Engineer: The target is an acylphosphatase from Actinomycetota: MTQRRRVVAHGNVQGVFFRDSTRREAERRGVAGWAENLSDGTVGAVFEGPEADVEAMVEFVRGGPGHSTVDGLDVAVEEPEGLSGFLTR
The starting nanobody, numbered sequentially, is: QVQLQESGGGLVQSGGSLRLSCAASRNVSSFHEIGWYRQAPGNQRELVASIFDDGILQYVDSVKGRFTISRDIAENTVYLQMNSLNPEDTAVYYCKGTIVYRRVFNSYWGKGTQVTVSS

Predicted complex (target, then binder):
């Protein structure tokens, strides 16, 4: 069953390969969505896909992908939107 | 306070074109994401196309090459140009804008405009 999660990661998360590492992992798992720098210094991301894979992506970003240090993660449930592919912005 | 109003829907023959407009009550570039969603009878609402605040575009695969999303900042309007329409495109089309404030994403929806494609 397709699930969607929106996350916001805070910590040392910009300029540390967070988005690229997240994209690579999402592509490996076939998870759609995007990762983006936000103007307040956090990184936002959306994950859409099978529940287990989406949960795995949330735990992947919680662990601090790339050279990042994640000291908090906001997670919200959203309605799936039929996305394909994974963007970085 | 945030208002989105769709127009341009109607009945069109297969192979035809329509242009949808979404007039916004605030600067269209101030939305984190703004775009078009559709809901056909018996289906969930799905993304059609959207524009992020940095200008990046997003399309669902089924409309790539046929639909084009654009925005006109001076008119505070987002457009969806729909070409090569087929009956599977029949749906209510909604404009949706998303605003982020202090890491909270809030979504605002228009009331929708009907698009009906006859064979």
């Amino acid at each position: 069953m397709t699930q969607r999660r929106r996350v916001v990661a805070h910590g040392n998360v910009q300029g540390v390969f967070f988005r690229d590492s997240t994209r690579r992992e999402a592509e490996r798992r076939g998870v759609a969505g995007w990762a983006e720098n936000l103007s307040d210094g956090t990184v936002g991301a959306v994950f859409e896909g099978p529940e287990a894979d989406v949960e795995a992506m949330v735990e992947f970003v919680r662990g601090g992908p790339g050279h990042s240090t994640v000291d908090g993660l906001d997670v919200a449930v959203e309605e799936p939107e039929g996305l394909s592919g994974f963007l970085t912005r | 306070q945030v208002q989105l109003q769709e127009s341009g829907g109607g009945l069109v023959q297969s192979g035809g074109s329509l242009r949808l407009s979404c007039a916004a009550s605030r600067n269209v570039s101030s939305f984190h994401e703004i775009g078009w969603y559709r809901q056909a009878p018996g289906n969930q609402r799905e993304l059609v196309a959207s524009i992020f605040d940095d200008g990046i575009l997003q399309y669902v695969d089924s409309v790539k090459g046929r639909f084009t999303i654009s925005r006109d900042i001076a008119e505070n309007t987002v457009y969806l140009q729909m070409n090569s329409l087929n009956p599977e495109d029949t749906a209510v089309y909604y404009c949706k804008g998303t605003i982020v404030y202090r890491r909270v994403f809030n979504s605002y929806w228009g009331k929708g405009t009907q698009v009906t494609v006859s064979s």

Analyst: All structures and outcomes here are computed predictions, untested by experiment.

Engineer: What happens with isoleucine in place of the nanobody's Phe52, in CDR2, and valine in place of Lys96, in CDR3?

Analyst: Computed binding goes down. Phe52 originally rests against target Trp34 and Arg89, and Lys96 forms a salt bridge with target Glu81. The variant has no reliable pose, and either loss could be responsible.

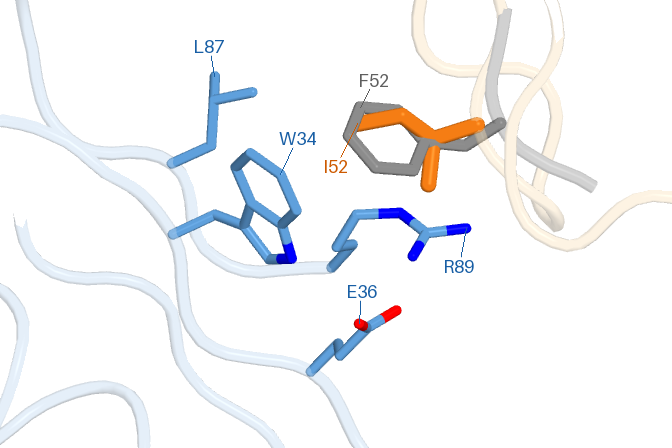
Isoleucine in place of Phe52, overlaid on the earlier pose near target Trp34 and Arg89, with the old side chain gray, the new orange and target residues blue. Throughout, dashed lines are the polar contacts of just the one model drawn; some don't hold up in repeat predictions, and the text doesn't count them.

Engineer: And tyrosine in place of Phe52, alone?

Analyst: It underperforms in silico, and its placement is uncertain. Tyrosine only adds a hydroxyl, so the site beside target Trp34 and Arg89 may lack room or a partner for that group.

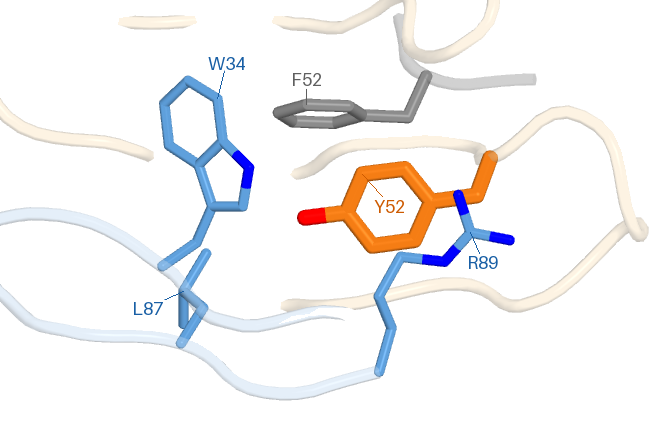
Tyrosine in place of Phe52, with target Trp34, Leu87 and Arg89.

Engineer: What about leucine in place of Ile56 and arginine in place of Gln58, both in CDR2?

Analyst: The modelled interface improves, and this becomes the working design. Both old residues only graze the target. Leu56 now packs against target Arg89, and Arg58 against target Trp34 and Leu87, so closer packing probably helps. Elsewhere, binder Glu33 no longer sits near the like-charged target Glu81, though binder Asp61 loses its hydrogen bond to target Ser84.

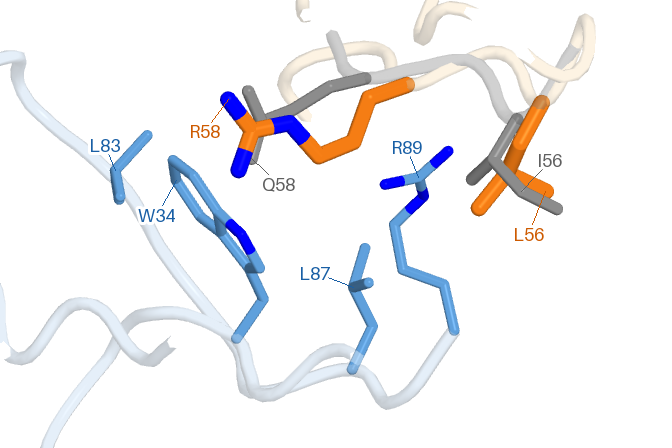
Leucine in place of Ile56 and arginine in place of Gln58, with target Trp34, Leu87 and Arg89.

Engineer: Now asparagine in place of Lys96 and tyrosine in place of Phe105, in CDR3?

Analyst: Computed binding drops sharply, leaving no dependable pose. Asparagine cannot keep the salt bridge to target Glu81, and tyrosine alters the ring lying against target Arg6. Their effects can't be separated.

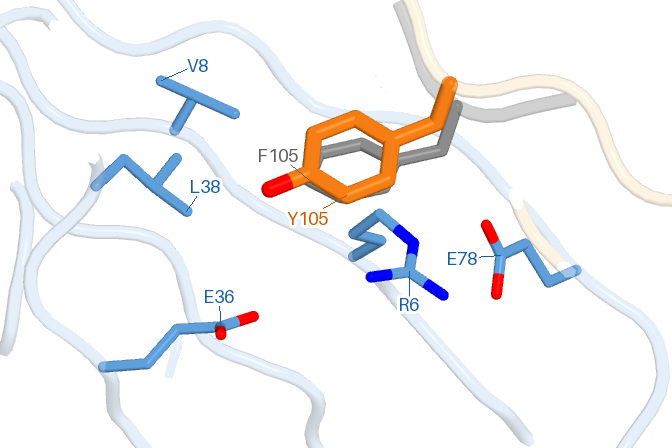
Tyrosine in place of Phe105, overlaid on the earlier pose near target Arg6, Glu36 and Leu38.

Engineer: How does arginine in place of Val100, also in CDR3, fare?

Analyst: It outperforms the working design in silico and is carried forward. Valine makes no lasting contact, whereas arginine packs against target Leu38 and forms a salt bridge with target Asp40. Its long, charged side chain seems to suit a hydrophobic residue with an acid nearby.

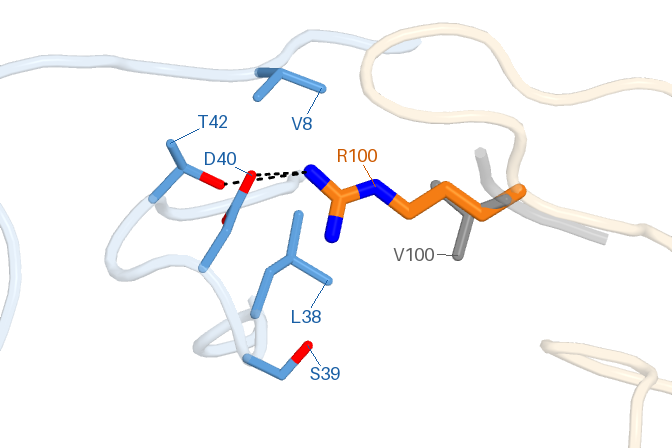
Arginine in place of Val100, with target Leu38 and Asp40.

Engineer: Take aspartate in place of Glu33, in CDR1, with valine in place of Tyr101, in CDR3.

Analyst: Computed binding goes up greatly, and both are kept. Their own contacts don't explain it: position 33 only brushes target Trp34 and position 101 has no stable contact, before or after. Binder Leu47 gains a backbone hydrogen bond with target Gly82, and Arg58 bonds to the backbone of target Gly33, so the nanobody may sit slightly differently.

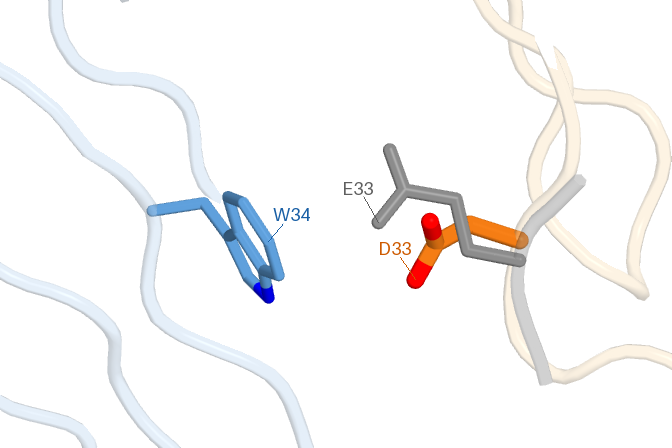
Aspartate in place of Glu33, with target Trp34.

Engineer: What does asparagine in place of Arg103, in CDR3, do?

Analyst: Computed binding is essentially unchanged, so Arg103 stays. Arginine packs against and hydrogen-bonds to target His10, and forms a salt bridge with target Asp74. Asparagine instead meets target Val8 and hydrogen-bonds to Asp74, apparently an even trade.

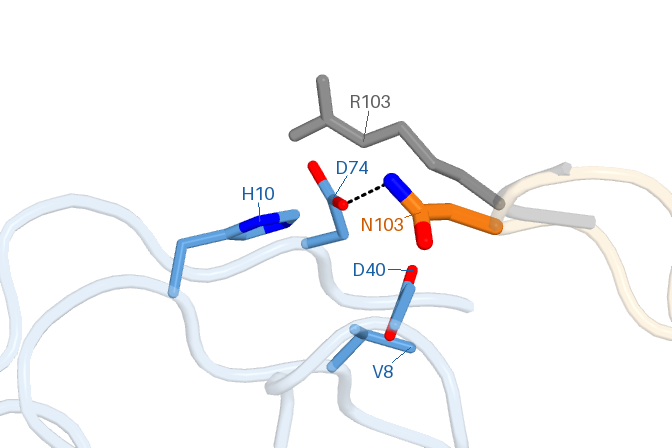
Asparagine in place of Arg103, with target Val8, His10 and Asp74.

Engineer: And glutamine in place of Arg58, with leucine in place of Arg100?

Analyst: The modelled interface deteriorates badly. Packing on target Leu87 and Leu38 survives, but position 58 loses its hydrogen bonds to the backbone of target Gly33, Ser84 and Gly85, and position 100 its salt bridge to target Asp40. Packing alone seems insufficient for this pair.

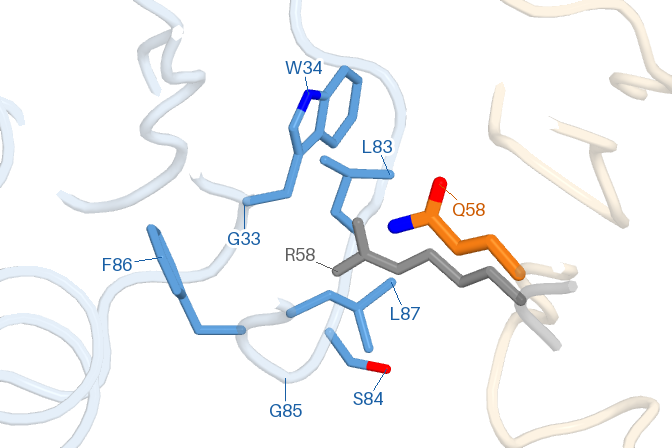
Glutamine in place of Arg58, with target Gly33, Ser84, Gly85 and Leu87.

Engineer: Suppose we have tyrosine in place of Asp54, in CDR2, and lysine in place of Arg103.

Analyst: That is computed to be highly unfavorable, and the pose is unresolved. Tyrosine cannot keep Asp54's salt bridge with target Arg89. Since position 103 tolerates asparagine, that bridge is the likelier cause, though lysine may also suit target His10 and Asp74 poorly.

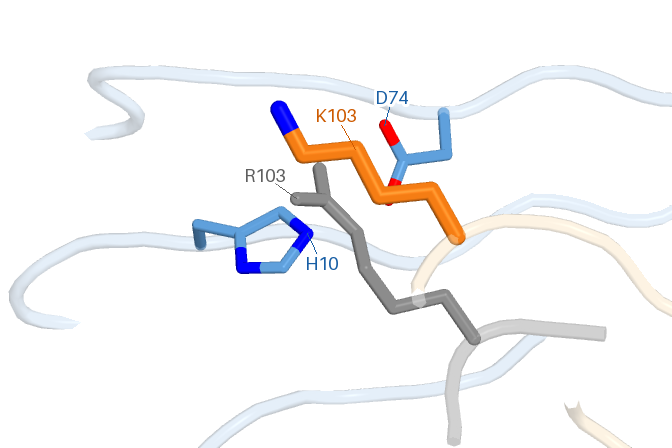
Lysine in place of Arg103, with target His10 and Asp74.

Engineer: What about tryptophan in place of Phe52?

Analyst: Computed binding goes down. In the working design, phenylalanine touches target Trp34, Leu87 and Arg89. Tryptophan keeps Trp34 and Arg89 but misses Leu87, suggesting that the larger ring fits less snugly.

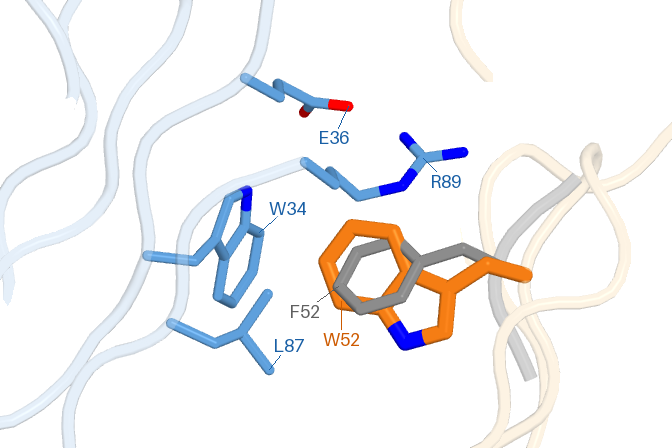
Tryptophan in place of Phe52, with target Trp34, Leu87 and Arg89.

Engineer: Consider glutamate in place of Asp53, in CDR2, and asparagine in place of Lys96.

Analyst: The pair underperforms in silico. Glu53 preserves the salt bridge to target Arg89, while Asn96 hardly reaches target Glu81, and binder His32 stops packing on target Glu36. Losing lysine's salt bridge plausibly outweighs relief from the nearby positive charge of target Arg4, though Glu53 may contribute.

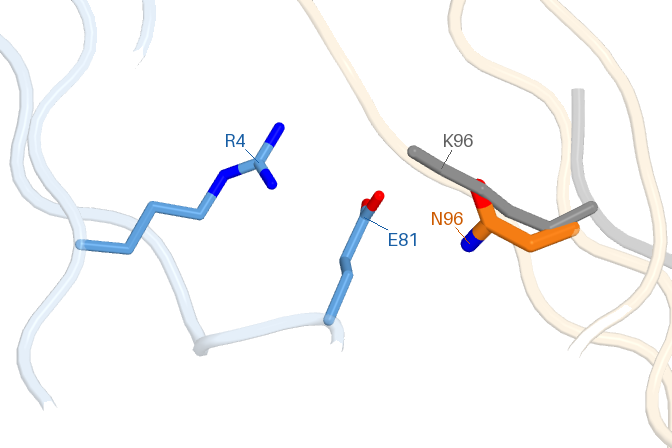
Asparagine in place of Lys96, with target Arg4 and Glu81.

Engineer: And tyrosine in place of Arg58, with methionine in place of Lys96?

Analyst: Computed binding falls steeply, and no convincing pose emerges. Both positive charges go: the one bonding to the target backbone at Gly33, Ser84 and Gly85, and the one paired with target Glu81. Either could matter.

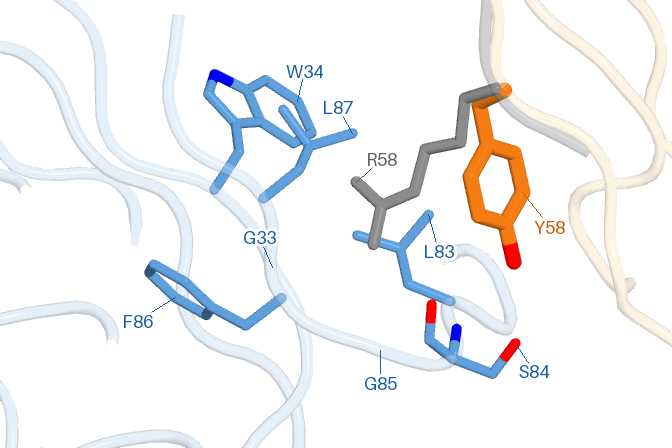
Tyrosine in place of Arg58, overlaid on the earlier pose near target Gly33, Ser84, Gly85 and Leu87.

Engineer: How about leucine in place of Phe52 and aspartate in place of Phe105?

Analyst: The variant is computed to be strongly unfavorable, with no trustworthy placement. It removes the rings lying against target Trp34, Leu87 and Arg89 and against target Arg6. Aspartate could in principle pair with Arg6, but nothing here supports that.

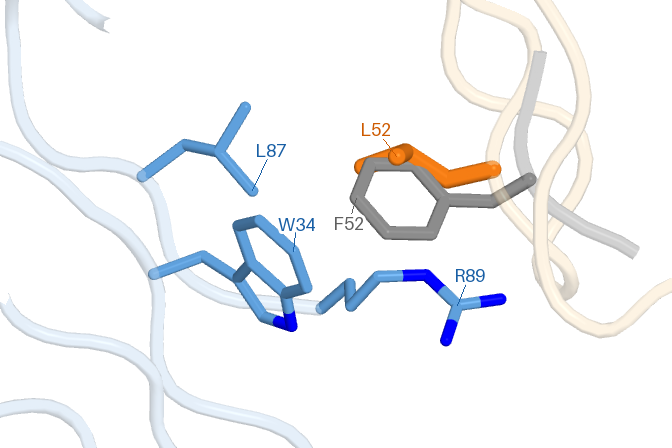
Leucine in place of Phe52, overlaid on the earlier pose near target Trp34, Leu87 and Arg89.

Engineer: What does leucine in place of Phe52 do by itself?

Analyst: It too underperforms heavily in silico and lacks a reliable pose, so the previous result says little about Asp105. Together with tyrosine and tryptophan, this suggests that the site by target Trp34 and Arg89 wants a flat, nonpolar ring of phenylalanine's size.

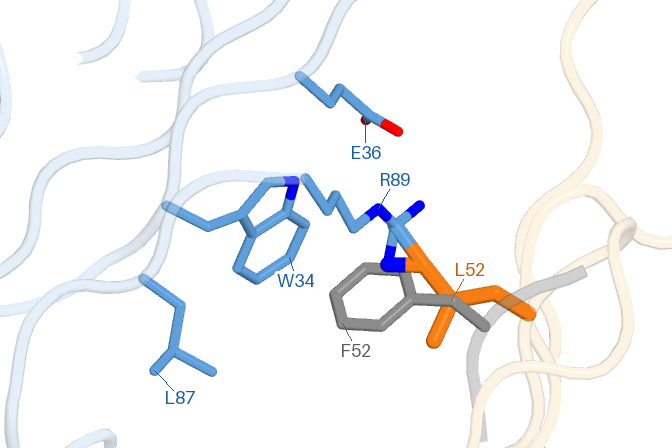
Leucine in place of Phe52, with target Trp34, Glu36, Leu87 and Arg89.

Engineer: Now phenylalanine in place of Leu56 and histidine in place of Arg58?

Analyst: The modelled interface deteriorates. Phe56 adds target Leu87 to the existing contact with target Arg89. His58 also touches Leu87 but loses arginine's backbone hydrogen bonds, probably because it is too short. Binder Leu47 also loses its backbone bond with target Glu81.

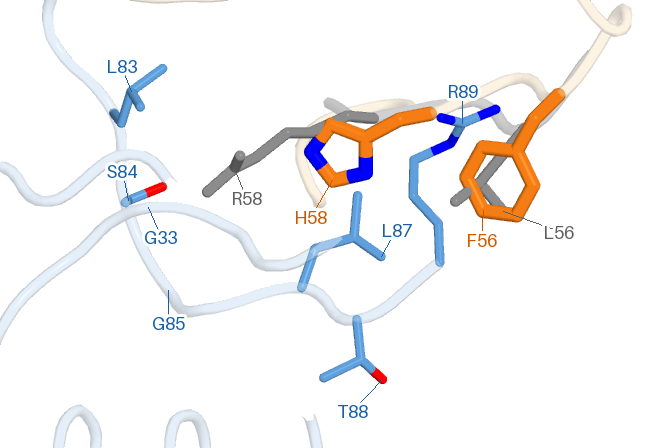
Phenylalanine in place of Leu56 and histidine in place of Arg58, with target Ser84, Gly85, Leu87 and Arg89.

Engineer: And phenylalanine in place of Leu56 with tyrosine in place of Arg58?

Analyst: Computed binding goes far below the working design's. Phe56 packs as it does alongside histidine. Tyr58 keeps target Leu87 and bonds to the backbone of target Ser84, but not Gly33 or Gly85. A hydroxyl seems a poor stand-in for arginine's broad, charged hydrogen-bonding group.

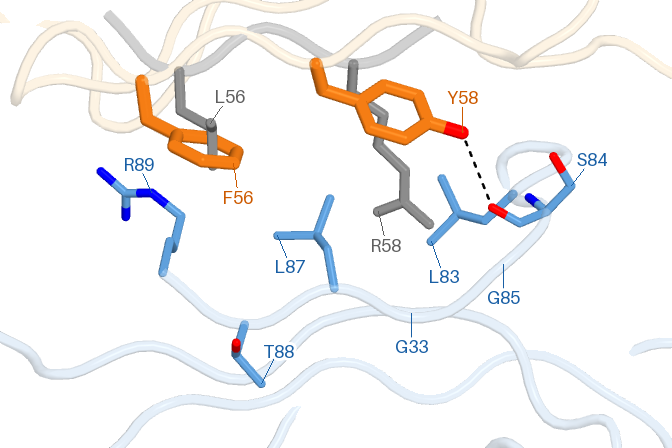
Phenylalanine in place of Leu56 and tyrosine in place of Arg58, with target Gly33, Ser84, Leu87 and Arg89.

Engineer: What about valine in place of Arg100 and tyrosine in place of Phe105?

Analyst: The modelled interface deteriorates severely. Valine gives up target Leu38 and Asp40. Tyr105 keeps target Arg6, reaches Leu38 and hydrogen-bonds to target Glu36, while binder Arg103 picks up Asp40, yet these gains don't compensate. Arginine's earlier advantage over valine implicates position 100, without clearing Tyr105.

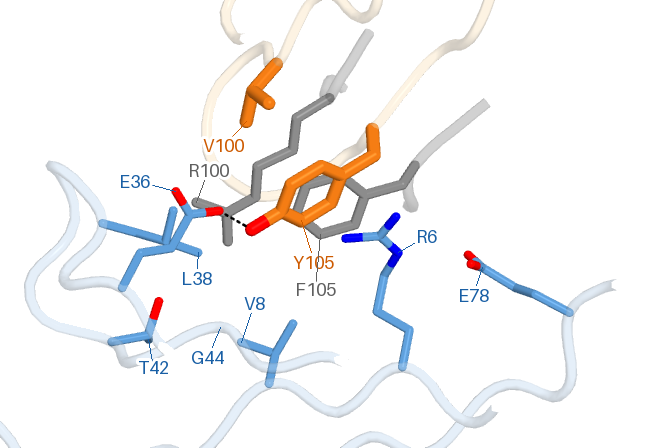
Valine in place of Arg100 and tyrosine in place of Phe105, with target Arg6, Glu36 and Leu38.

Engineer: Take phenylalanine in place of Leu56 with tyrosine in place of Arg103.

Analyst: This is computed to be favorable and becomes the working design. Phe56 spans target Leu87 and Arg89, now with Arg58 intact. Tyr103 trades the hydrogen bond to target His10 and the salt bridge to target Asp74 for packing across target Val8 and His10. Broader aromatic packing may explain the gain, but neither substitution is isolated.

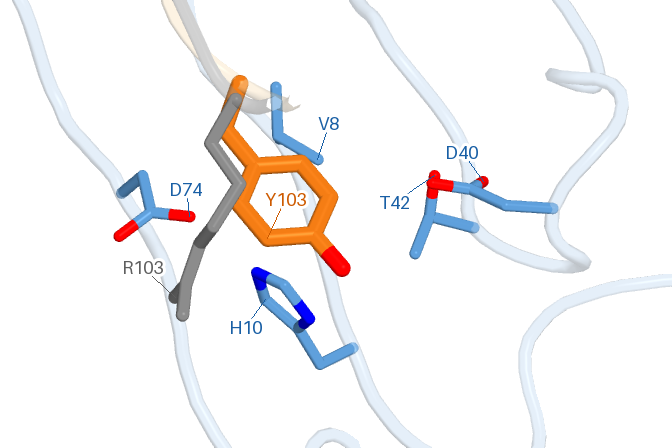
Tyrosine in place of Arg103, with target Val8, His10 and Asp74.

Engineer: And leucine in place of Arg58 with glutamate in place of Arg100?

Analyst: Computed binding plunges, and the pose is undetermined. Leucine's side chain cannot hydrogen-bond to the target backbone, and glutamate would bring a negative charge toward target Asp40. Both are plausible causes.

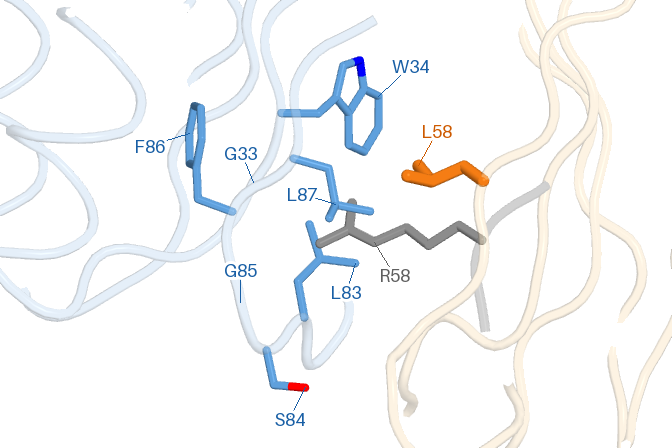
Leucine in place of Arg58, with target Gly33, Ser84, Gly85 and Leu87.

Engineer: Which design comes out best overall?

Analyst: The one carrying Asp33, Phe56, Arg58, Arg100, Val101 and Tyr103. It far outperforms the start in silico, with a confidently predicted interface: QVQLQESGGGLVQSGGSLRLSCAASRNVSSFHDIGWYRQAPGNQRELVASIFDDGFLRYVDSVKGRFTISRDIAENTVYLQMNSLNPEDTAVYYCKGTIRVRYVFNSYWGKGTQVTVSS

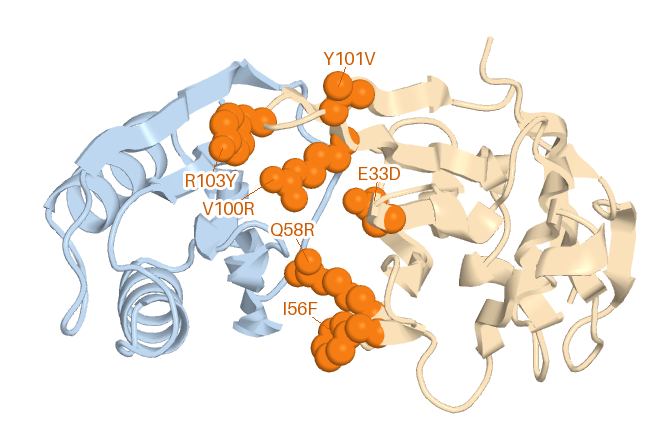
The whole final complex, target pale blue and binder pale orange, with side chains that differ from the start as orange spheres.

Engineer: What does this target want from a binder?

Analyst: The predictions favor aromatic packing on its strands, flanked by complementary charges. In CDR2, that means Phe52 against target Trp34 and Arg89, a hydrophobic residue at 56 over target Leu87 and Arg89, and acids at 53 and 54 for Arg89. Arg58 supplies hydrogen bonds to the target backbone at Gly33, Ser84 and Gly85.

In CDR3, they favor Lys96 for target Glu81, Arg100 for target Leu38 and Asp40, and Phe105 against target Arg6. Position 103 is more permissive, with tyrosine covering target Val8 and His10 in the best design. Asp33 and Val101 are favored together, for unclear reasons. Binder His32 bonds to target Glu36, while framework Tyr37, Leu47 and Trp109 hold the target loop around Glu81.

The predictions argue against replacing Phe52, even conservatively, or removing the positive charge at 58, 96 or 100, although the evidence for 58 and 96 comes entirely from paired substitutions.